Mutating a nanobody against a YlbF family regulator

One tyrosine, on a helix of this bacterial YlbF family regulator, meets all three binding loops of our starting nanobody. Nothing here is measured in a lab: the structures are computed, and each outcome is a prediction drawn from the modelled interface.

Target: MDIIKMAREMGKEIQKSEIYANLNAAKKNNDEDEQLQDLIGQFNLKRIAINNQINDNQKHDEDEMRKLDSELKEIYNKILTNENMAAYNDAKNAMDDLMNQVSTILMHSVNGADPETCPSKQESGCSGSCSSCSGCH

Starting nanobody: QVQLQESGGGLVQSGGSLRLSCAASRNTPVLVSMGWYRQAPGNQRELVASILINDSTKYVDSVKGRFTISRDIAENTVYLQMNSLNPEDTAVYYCKGTDGIFYDGDDYWGKGTQVTVSS

Predicted starting complex, target first:
């Protein structure tokens, strides 16, 4: 069996998964949420404004910087509490978890562990290698 | 180009304290996430602490209660206050920043600063 061919088949199975479908739907919902996209634009403009204040050696006003910082945090929190962004973050985390599990199995396999029985999740305190993790938990 | 510059590392006795700083280069927009990773010889780089732009923080369990991450928007700088240091904290500490809210933007790394804790 060609390892690269197996990886291509895994890619096809990922694209059939509910995780993939949820991520794409959530991304589409974010892109079509005009209020969310406006907030993201405002956030980016505020970041630029803060950066210009930081880099202007003669325009350093602590009260203005606190105001800009407070406004930036407020916009950021509105973005994070937007229902479509929250759903996107959940879907992204699920996809990241899947990819981490795949990578962990592959890492253990390269290190000589049995791919059928090795952990699919990394364990704290095991020096970042699961080949030794049978004794860690 | 985003460049991150760490400072504040050094040699300290067990039980001591250090404060690490990481300054972003001029013309760097405020980063959405900044944090500290460390790597001891023979080990993988591990997360130590991170801070989001809304001041939400995360810490690895081994440093909770001893380390505090904070940031200063006016100086475009993130800090790691390290108290009650022990030899197990000996490592090169790297600053990391990210600029993505949506679709996870680019990651940026500093060059690292050595922290050595003697017994």
């Amino acid at each position: 069996m060609d390892i690269i061919k197996m990886a291509r088949e895994m890619g096809k199975e990922i694209q059939k998964s509910e995780i993939y479908a949820n991520l794409n739907a959530a991304k589409k919902n974010n892109d079509e949420d005009e209020q969310l996209q406006d907030l993201i634009g405002q956030f980016n403009l505020k970041r630029i404004a803060i950066n210009n204040q930081i880099n202007d050696n003669q325009k350093h006003d602590e009260d203005e910087m606190r105001k800009l910082d407070s406004e930036l945090k407020e916009i950021y929190n509105k973005i994070l509490t937007n229902e479509n962004m929250a759903a996107y973050n959940d879907a992204k985390n699920a996809m990241d978890d899947l990819m981490n599990q795949v990578s962990t199995i592959l890492m253990h396999s390269v290190n000589g562990a049995d791919p059928e029985t090795c952990p699919s999740k990394q364990e704290s305190g095991c020096s970042g290698s699961c080949s030794s993790c049978s004794g860690c938990h | 180009q985003v460049q991150l510059q760490e400072s504040g590392g050094g040699l300290v006795q067990s039980g001591g304290s250090l404060r690490l700083s990481c300054a972003a280069s001029r013309n760097t927009p405020v980063l959405v996430s900044m944090g500290w990773y460390r790597q001891a010889p023979g080990n993988q780089r591990e997360l130590v602490a991170s801070i989001l732009i809304n001041d939400s923080t995360k810490y690895v369990d081994s440093v909770k209660g001893r380390f505090t991450i904070s940031r200063d928007i006016a100086e475009n700088t993130v800090y790691l206050q390290m108290n009650s240091l022990n030899p197990e904290d000996t490592a090169v500490y790297y600053c990391k920043g990210t600029d993505g809210i949506f679709y996870d933007g680019d990651d940026y790394w500093g060059k690292g600063t050595q922290v050595t804790v003697s017994s």

Numbering runs sequentially along each chain, not by an antibody scheme. Mutations are always in the nanobody, and each mutant is built on and compared with the running best.

Problem: In CDR1, Asn27 hydrogen-bonds to the target's Asn55. In CDR3, Ile101 lies against the target's Phe43, Tyr76 and Ile79. What does N27G/I101L do?

Solution: The rank holds, so the starting design stays. Glycine gives up the hydrogen bonds, while leucine keeps all three hydrophobic partners, as its similar size would suggest.

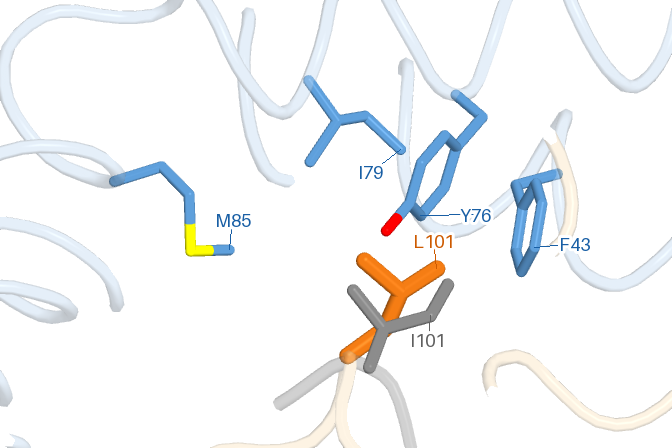
I101L beside Phe43, Tyr76, Ile79 and Met85, with the old side chain gray, the new one orange and the target's residues blue. Only one of the repeated predictions is pictured each time, with dashes for its possible hydrogen bonds; a bond that most other predictions lack is treated as absent in the text.

Problem: Thr28 of CDR1 only grazes the target's Asn51. How does T28S fare?

Solution: No change is predicted. Serine is just as peripheral, and the nanobody's Asn27 loses its side-chain bond to target Asn55 at no apparent cost.

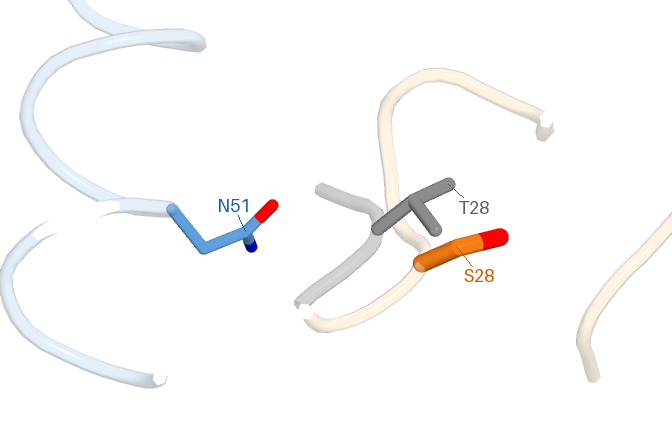
T28S beside the target's Asn51.

Problem: Val30 touches the target's Ile50 and makes a backbone hydrogen bond to its Arg47, which Asp99 of CDR3 brushes. What follows from V30D/D99T?

Solution: The pair is predicted to impair binding, and the model cannot place the nanobody reliably. A charge beside target Ile50 may be costly, but neither mutation is tested alone.

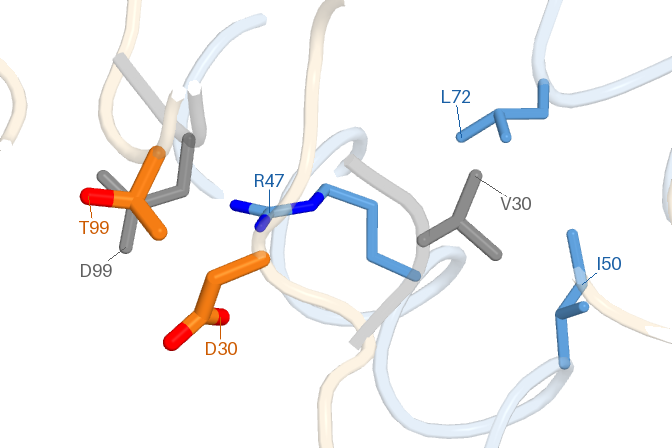
V30D/D99T laid onto the earlier pose, with target Arg47, Ile50 and Leu72.

Problem: What if Val30, with those same contacts, is changed by V30P?

Solution: The modelled interaction gets stronger, and this becomes the running best. Proline keeps both contacts and also rests against target Arg47. The pose shifts, bringing the nanobody's Pro29 onto target Arg47 and Asn51. Consecutive prolines probably stiffen the loop in a shape that fits.

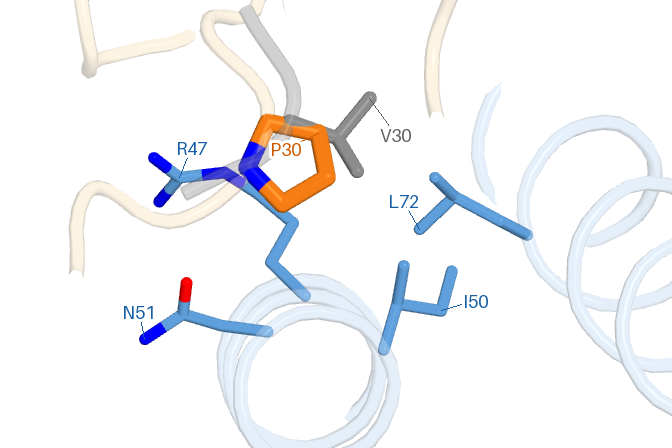
V30P with target Arg47, Ile50, Asn51 and Leu72.

Problem: Pro29 now leans on the target's Arg47 and Asn51. How does P29D compare?

Solution: It ranks about level. In a shifted pose, aspartate touches target Arg47 and Ile48 and hydrogen-bonds to Asn51, an apparently even exchange.

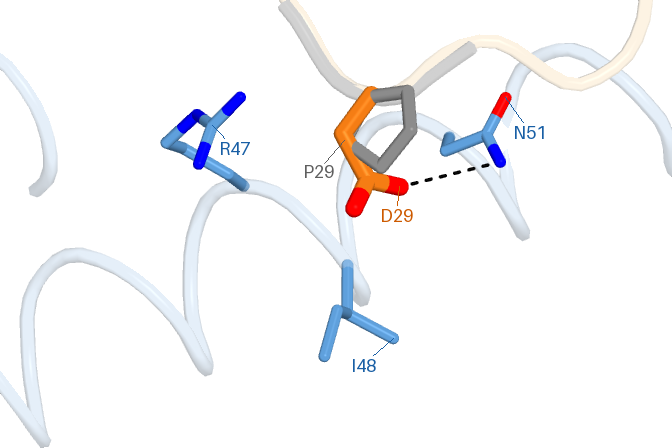
P29D with target Arg47, Ile48 and Asn51.

Problem: Ile101 contacts the target's Phe43, Tyr76, Ile79 and Met85. What does I101L do alone?

Solution: Predicted binding is unchanged. The pose moves, and leucine settles on target Ile40, Phe43 and Tyr76. This patch seems to accept either isomer.

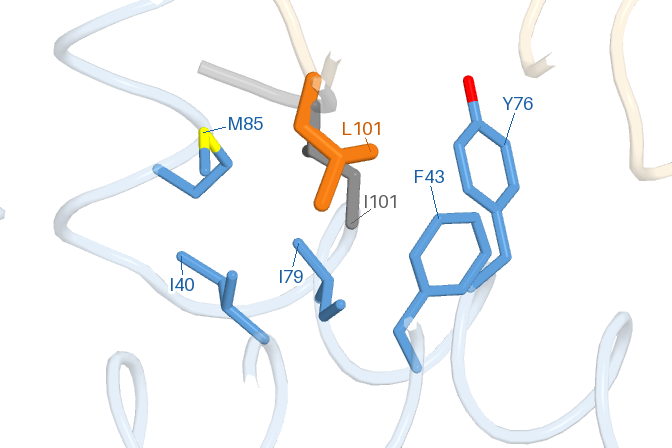
I101L with target Ile40, Phe43, Tyr76, Ile79 and Met85.

Problem: Return to Pro29, against the target's Arg47 and Asn51. Where does P29L rank?

Solution: Alongside the running best. Leucine adds target Ile48, and a shift lets the nanobody's Asp99 form a salt bridge with target Arg47. More contacts need not mean a higher rank.

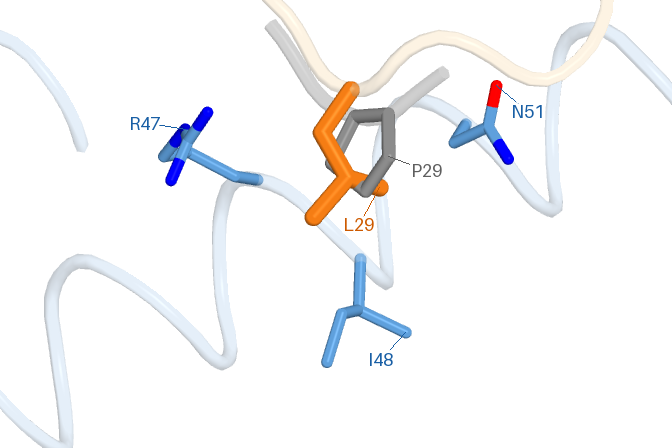
P29L with target Arg47, Ile48 and Asn51.

Problem: Ile53 of CDR2 sits against the target's Phe43, Leu72 and Tyr76. What is the effect of I53M?

Solution: The modelled interaction holds steady. Methionine reaches the same residues from a shifted pose, presumably because it is hydrophobic and flexible.

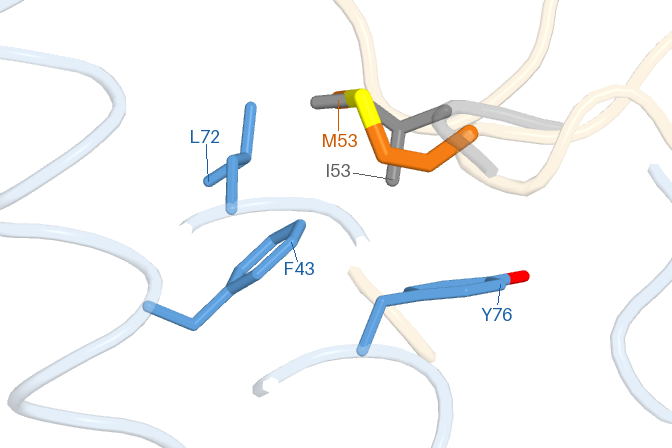
I53M with target Phe43, Leu72 and Tyr76.

Problem: Pro29 touches the target's Arg47 and Asn51, while Asp106 of CDR3 has no lasting partner. What about P29L/D106E?

Solution: This mutant ties in silico. The contacts of P29L reappear, salt bridge included, and glutamate finds no partner either.

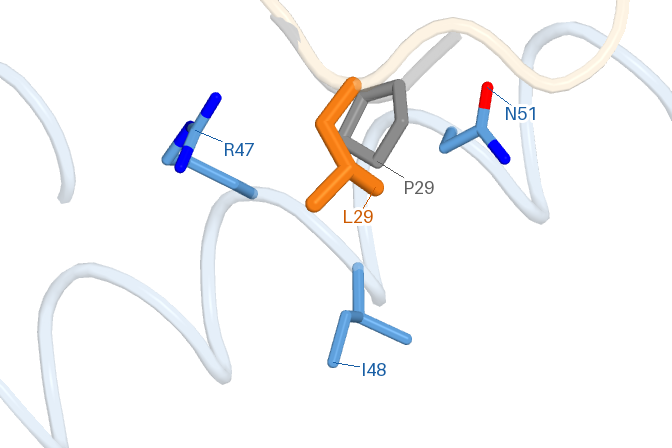
P29L with target Arg47, Ile48 and Asn51.

Problem: Ile53 meets the target's Phe43, Leu72 and Tyr76, and Asp99 skims its Arg47. How does I53V/D99Q perform?

Solution: Much like the running best, which still carries only V30P. The smaller valine keeps all three partners. Glutamine also only skims target Arg47, so the lost charge was probably doing little in this pose.

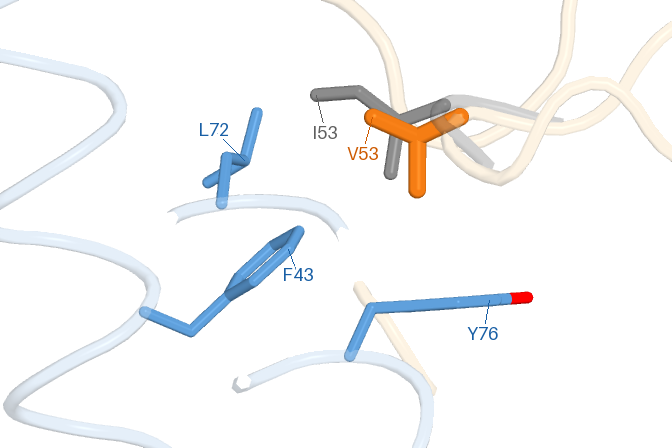
I53V with target Phe43, Leu72 and Tyr76.

Problem: In CDR3, Phe102 lies on the target's Asn30, Met85 and Tyr88, while Gly105 has no steady contact. What happens with F102G/G105A?

Solution: The pair is predicted to stabilize the complex and is carried forward. Glycine hardly reaches the target, and alanine has no partner. But the pose shifts: the nanobody's Asp99 pairs with target Arg47, its Asn27 backbone bonds to target Asn51, and its Tyr103 presses on target Asp31. Shedding the ring may let the loop settle, though the two mutations cannot be separated.

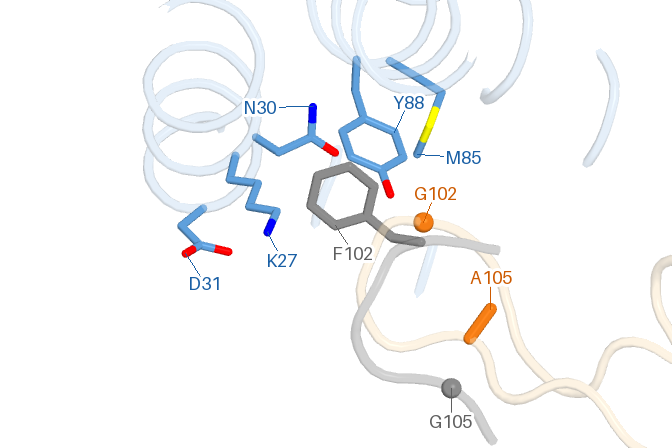
F102G/G105A with target Lys27, Asn30, Asp31, Met85 and Tyr88.

Problem: Tyr103 touches the target's Lys27 and Tyr88 and hydrogen-bonds to its Asp31. Asp104 has no regular partner. What does Y103P/D104S bring?

Solution: It outperforms in silico and becomes the running best. Proline gives up target Asp31 but fits against Lys27, Asn30 and Tyr88, while serine stays unengaged. A stiffer loop is a plausible reason, although serine may contribute.

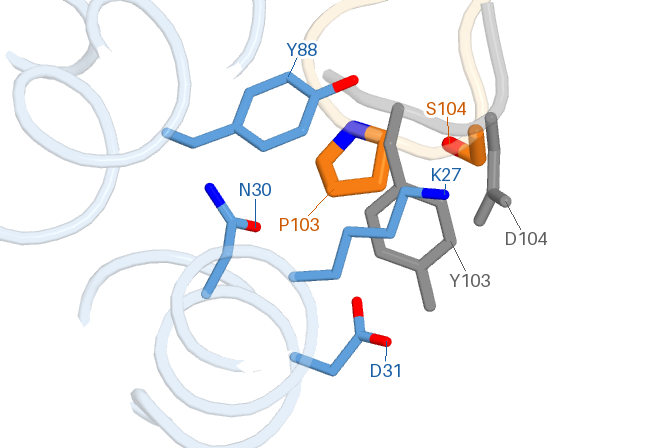
Y103P/D104S with target Lys27, Asn30, Asp31 and Tyr88.

Problem: Asp99 forms a salt bridge with the target's Arg47, and Pro103 meets its Lys27, Asn30 and Tyr88. What does D99S/P103L do?

Solution: The modelled interaction gets weaker. Serine offers target Arg47 only a backbone hydrogen bond, and leucine loses target Asn30. The missing charge, a looser loop or both could be responsible.

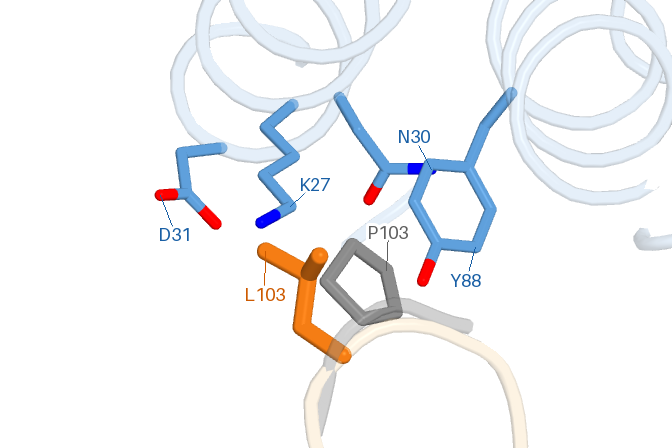
P103L with target Lys27, Asn30, Asp31 and Tyr88.

Problem: Pro29 now rests only on the target's Arg47, and Thr57 of CDR2 makes no steady contact. How does P29L/T57I compare?

Solution: The rank stays put. Leucine adds target Ile48 and Asn51, again without benefit, and isoleucine remains unengaged.

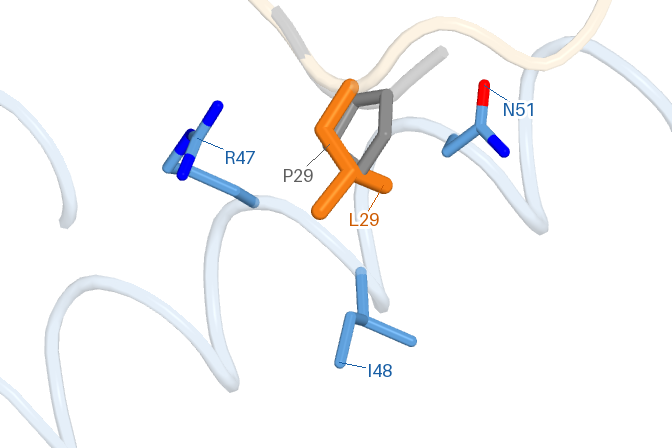
P29L with target Arg47, Ile48 and Asn51.

Problem: Ile101 nestles among the target's Ile40, Phe43, Tyr76 and Ile79. What is predicted for I101W?

Solution: It is predicted to destabilize the complex severely. Tryptophan keeps those partners and adds target Met85, so its own contacts do not explain the drop. Its bulk may displace the nanobody, whose framework residues Gly42 and Gln44 lose contacts with target Asn111 and Thr104.

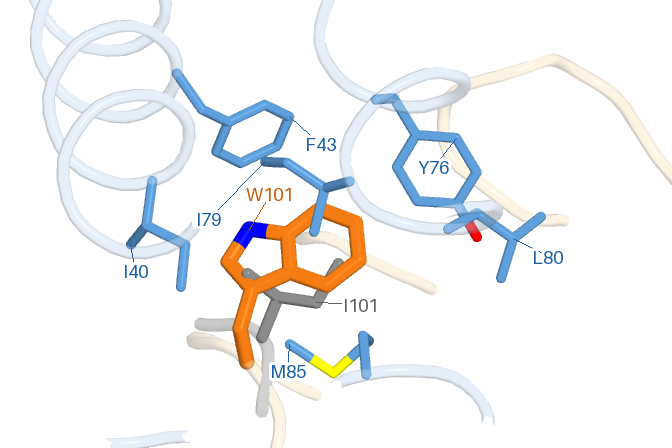
I101W with target Ile40, Phe43, Tyr76, Ile79, Leu80 and Met85.

Problem: With Pro29 on the target's Arg47 and Ile101 in that same hydrophobic patch, how does P29L/I101L fare?

Solution: It ranks neither higher nor lower. The nanobody's Leu29 adds target Ile48 and Asn51, while its Leu101 loses only target Ile40. Leucine again seems an adequate size for the patch.

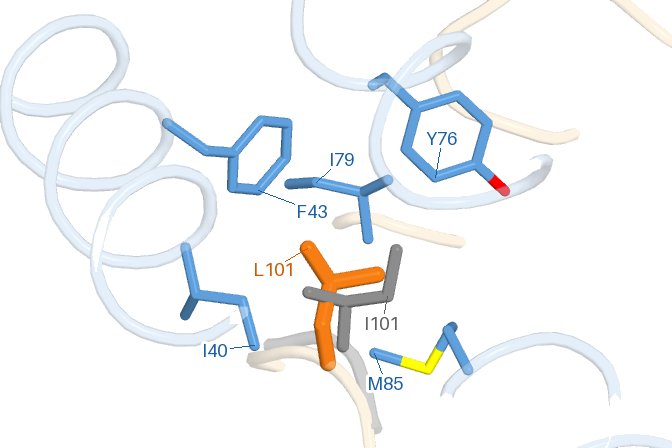
I101L with target Ile40, Phe43, Tyr76, Ile79 and Met85.

Problem: Pro30 lies on the target's Arg47 and Ile50, and Pro103 on its Lys27, Asn30 and Tyr88. What does P30V/P103Y, restoring both original residues, do?

Solution: It underperforms in silico. Valine trades packing on target Arg47 for Leu72, tyrosine regains its bond to target Asp31, and framework contacts with target Asn111 and Thr104 are lost. This fits the idea that the prolines hold useful loop shapes, without showing which matters more.

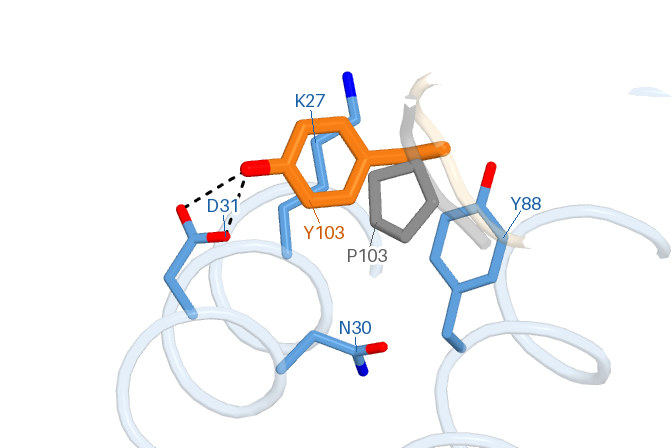
P103Y with target Lys27, Asn30, Asp31 and Tyr88.

Problem: Pro29 touches the target's Arg47, and Gly102 just brushes its Met85 and Tyr88. Where does P29A/G102N rank?

Solution: Lower. Alanine keeps target Arg47 and asparagine contacts target Tyr88, but the nanobody's Ile101 loses target Ile79 and its Pro103 loses target Asn30. Since position 29 tolerates other changes, a side chain at 102 disturbing its neighbors is the likelier, though unproven, cause.

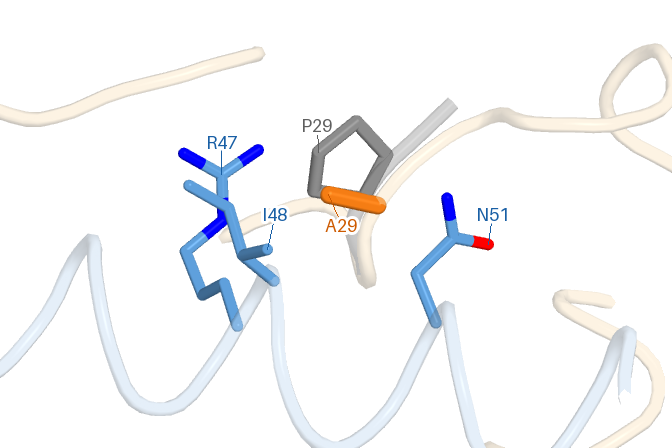
P29A with target Arg47, Ile48 and Asn51.

The best design overall carries V30P/F102G/Y103P/D104S/G105A. It ranks far higher than the start, and its interface is predicted with confidence.

Final nanobody: QVQLQESGGGLVQSGGSLRLSCAASRNTPPLVSMGWYRQAPGNQRELVASILINDSTKYVDSVKGRFTISRDIAENTVYLQMNSLNPEDTAVYYCKGTDGIGPSADDYWGKGTQVTVSS

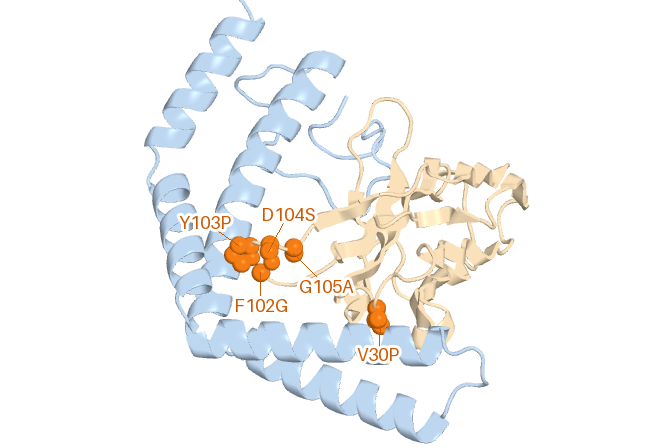
The final complex, with the target pale blue, the nanobody pale orange and the side chains that differ from the start as orange spheres.

What, then, does this target want? The predictions favor medium-sized hydrophobic side chains at nanobody positions 32, 53 and 101, covering the target's Phe43 and Tyr76. They favor proline at 30, against target Arg47 and Ile50, with Asp99 pairing with that arginine. In CDR3 they favor Gly102 followed by Pro103 near target Tyr88, although both arrive with companion mutations.

The final model also has untested polar links: nanobody Asn54 and Asp55 to target Asn77 and Lys73, and framework Gly42, Gln44 and Arg45 to target Asn111, Thr104 and Gln122. Position 29 accepts leucine or aspartate without predicted gain. The predictions argue most clearly against tryptophan at 101 and, from paired mutations only, against aspartate at 30, serine at 99, asparagine at 102 and giving up the prolines at 30 and 103.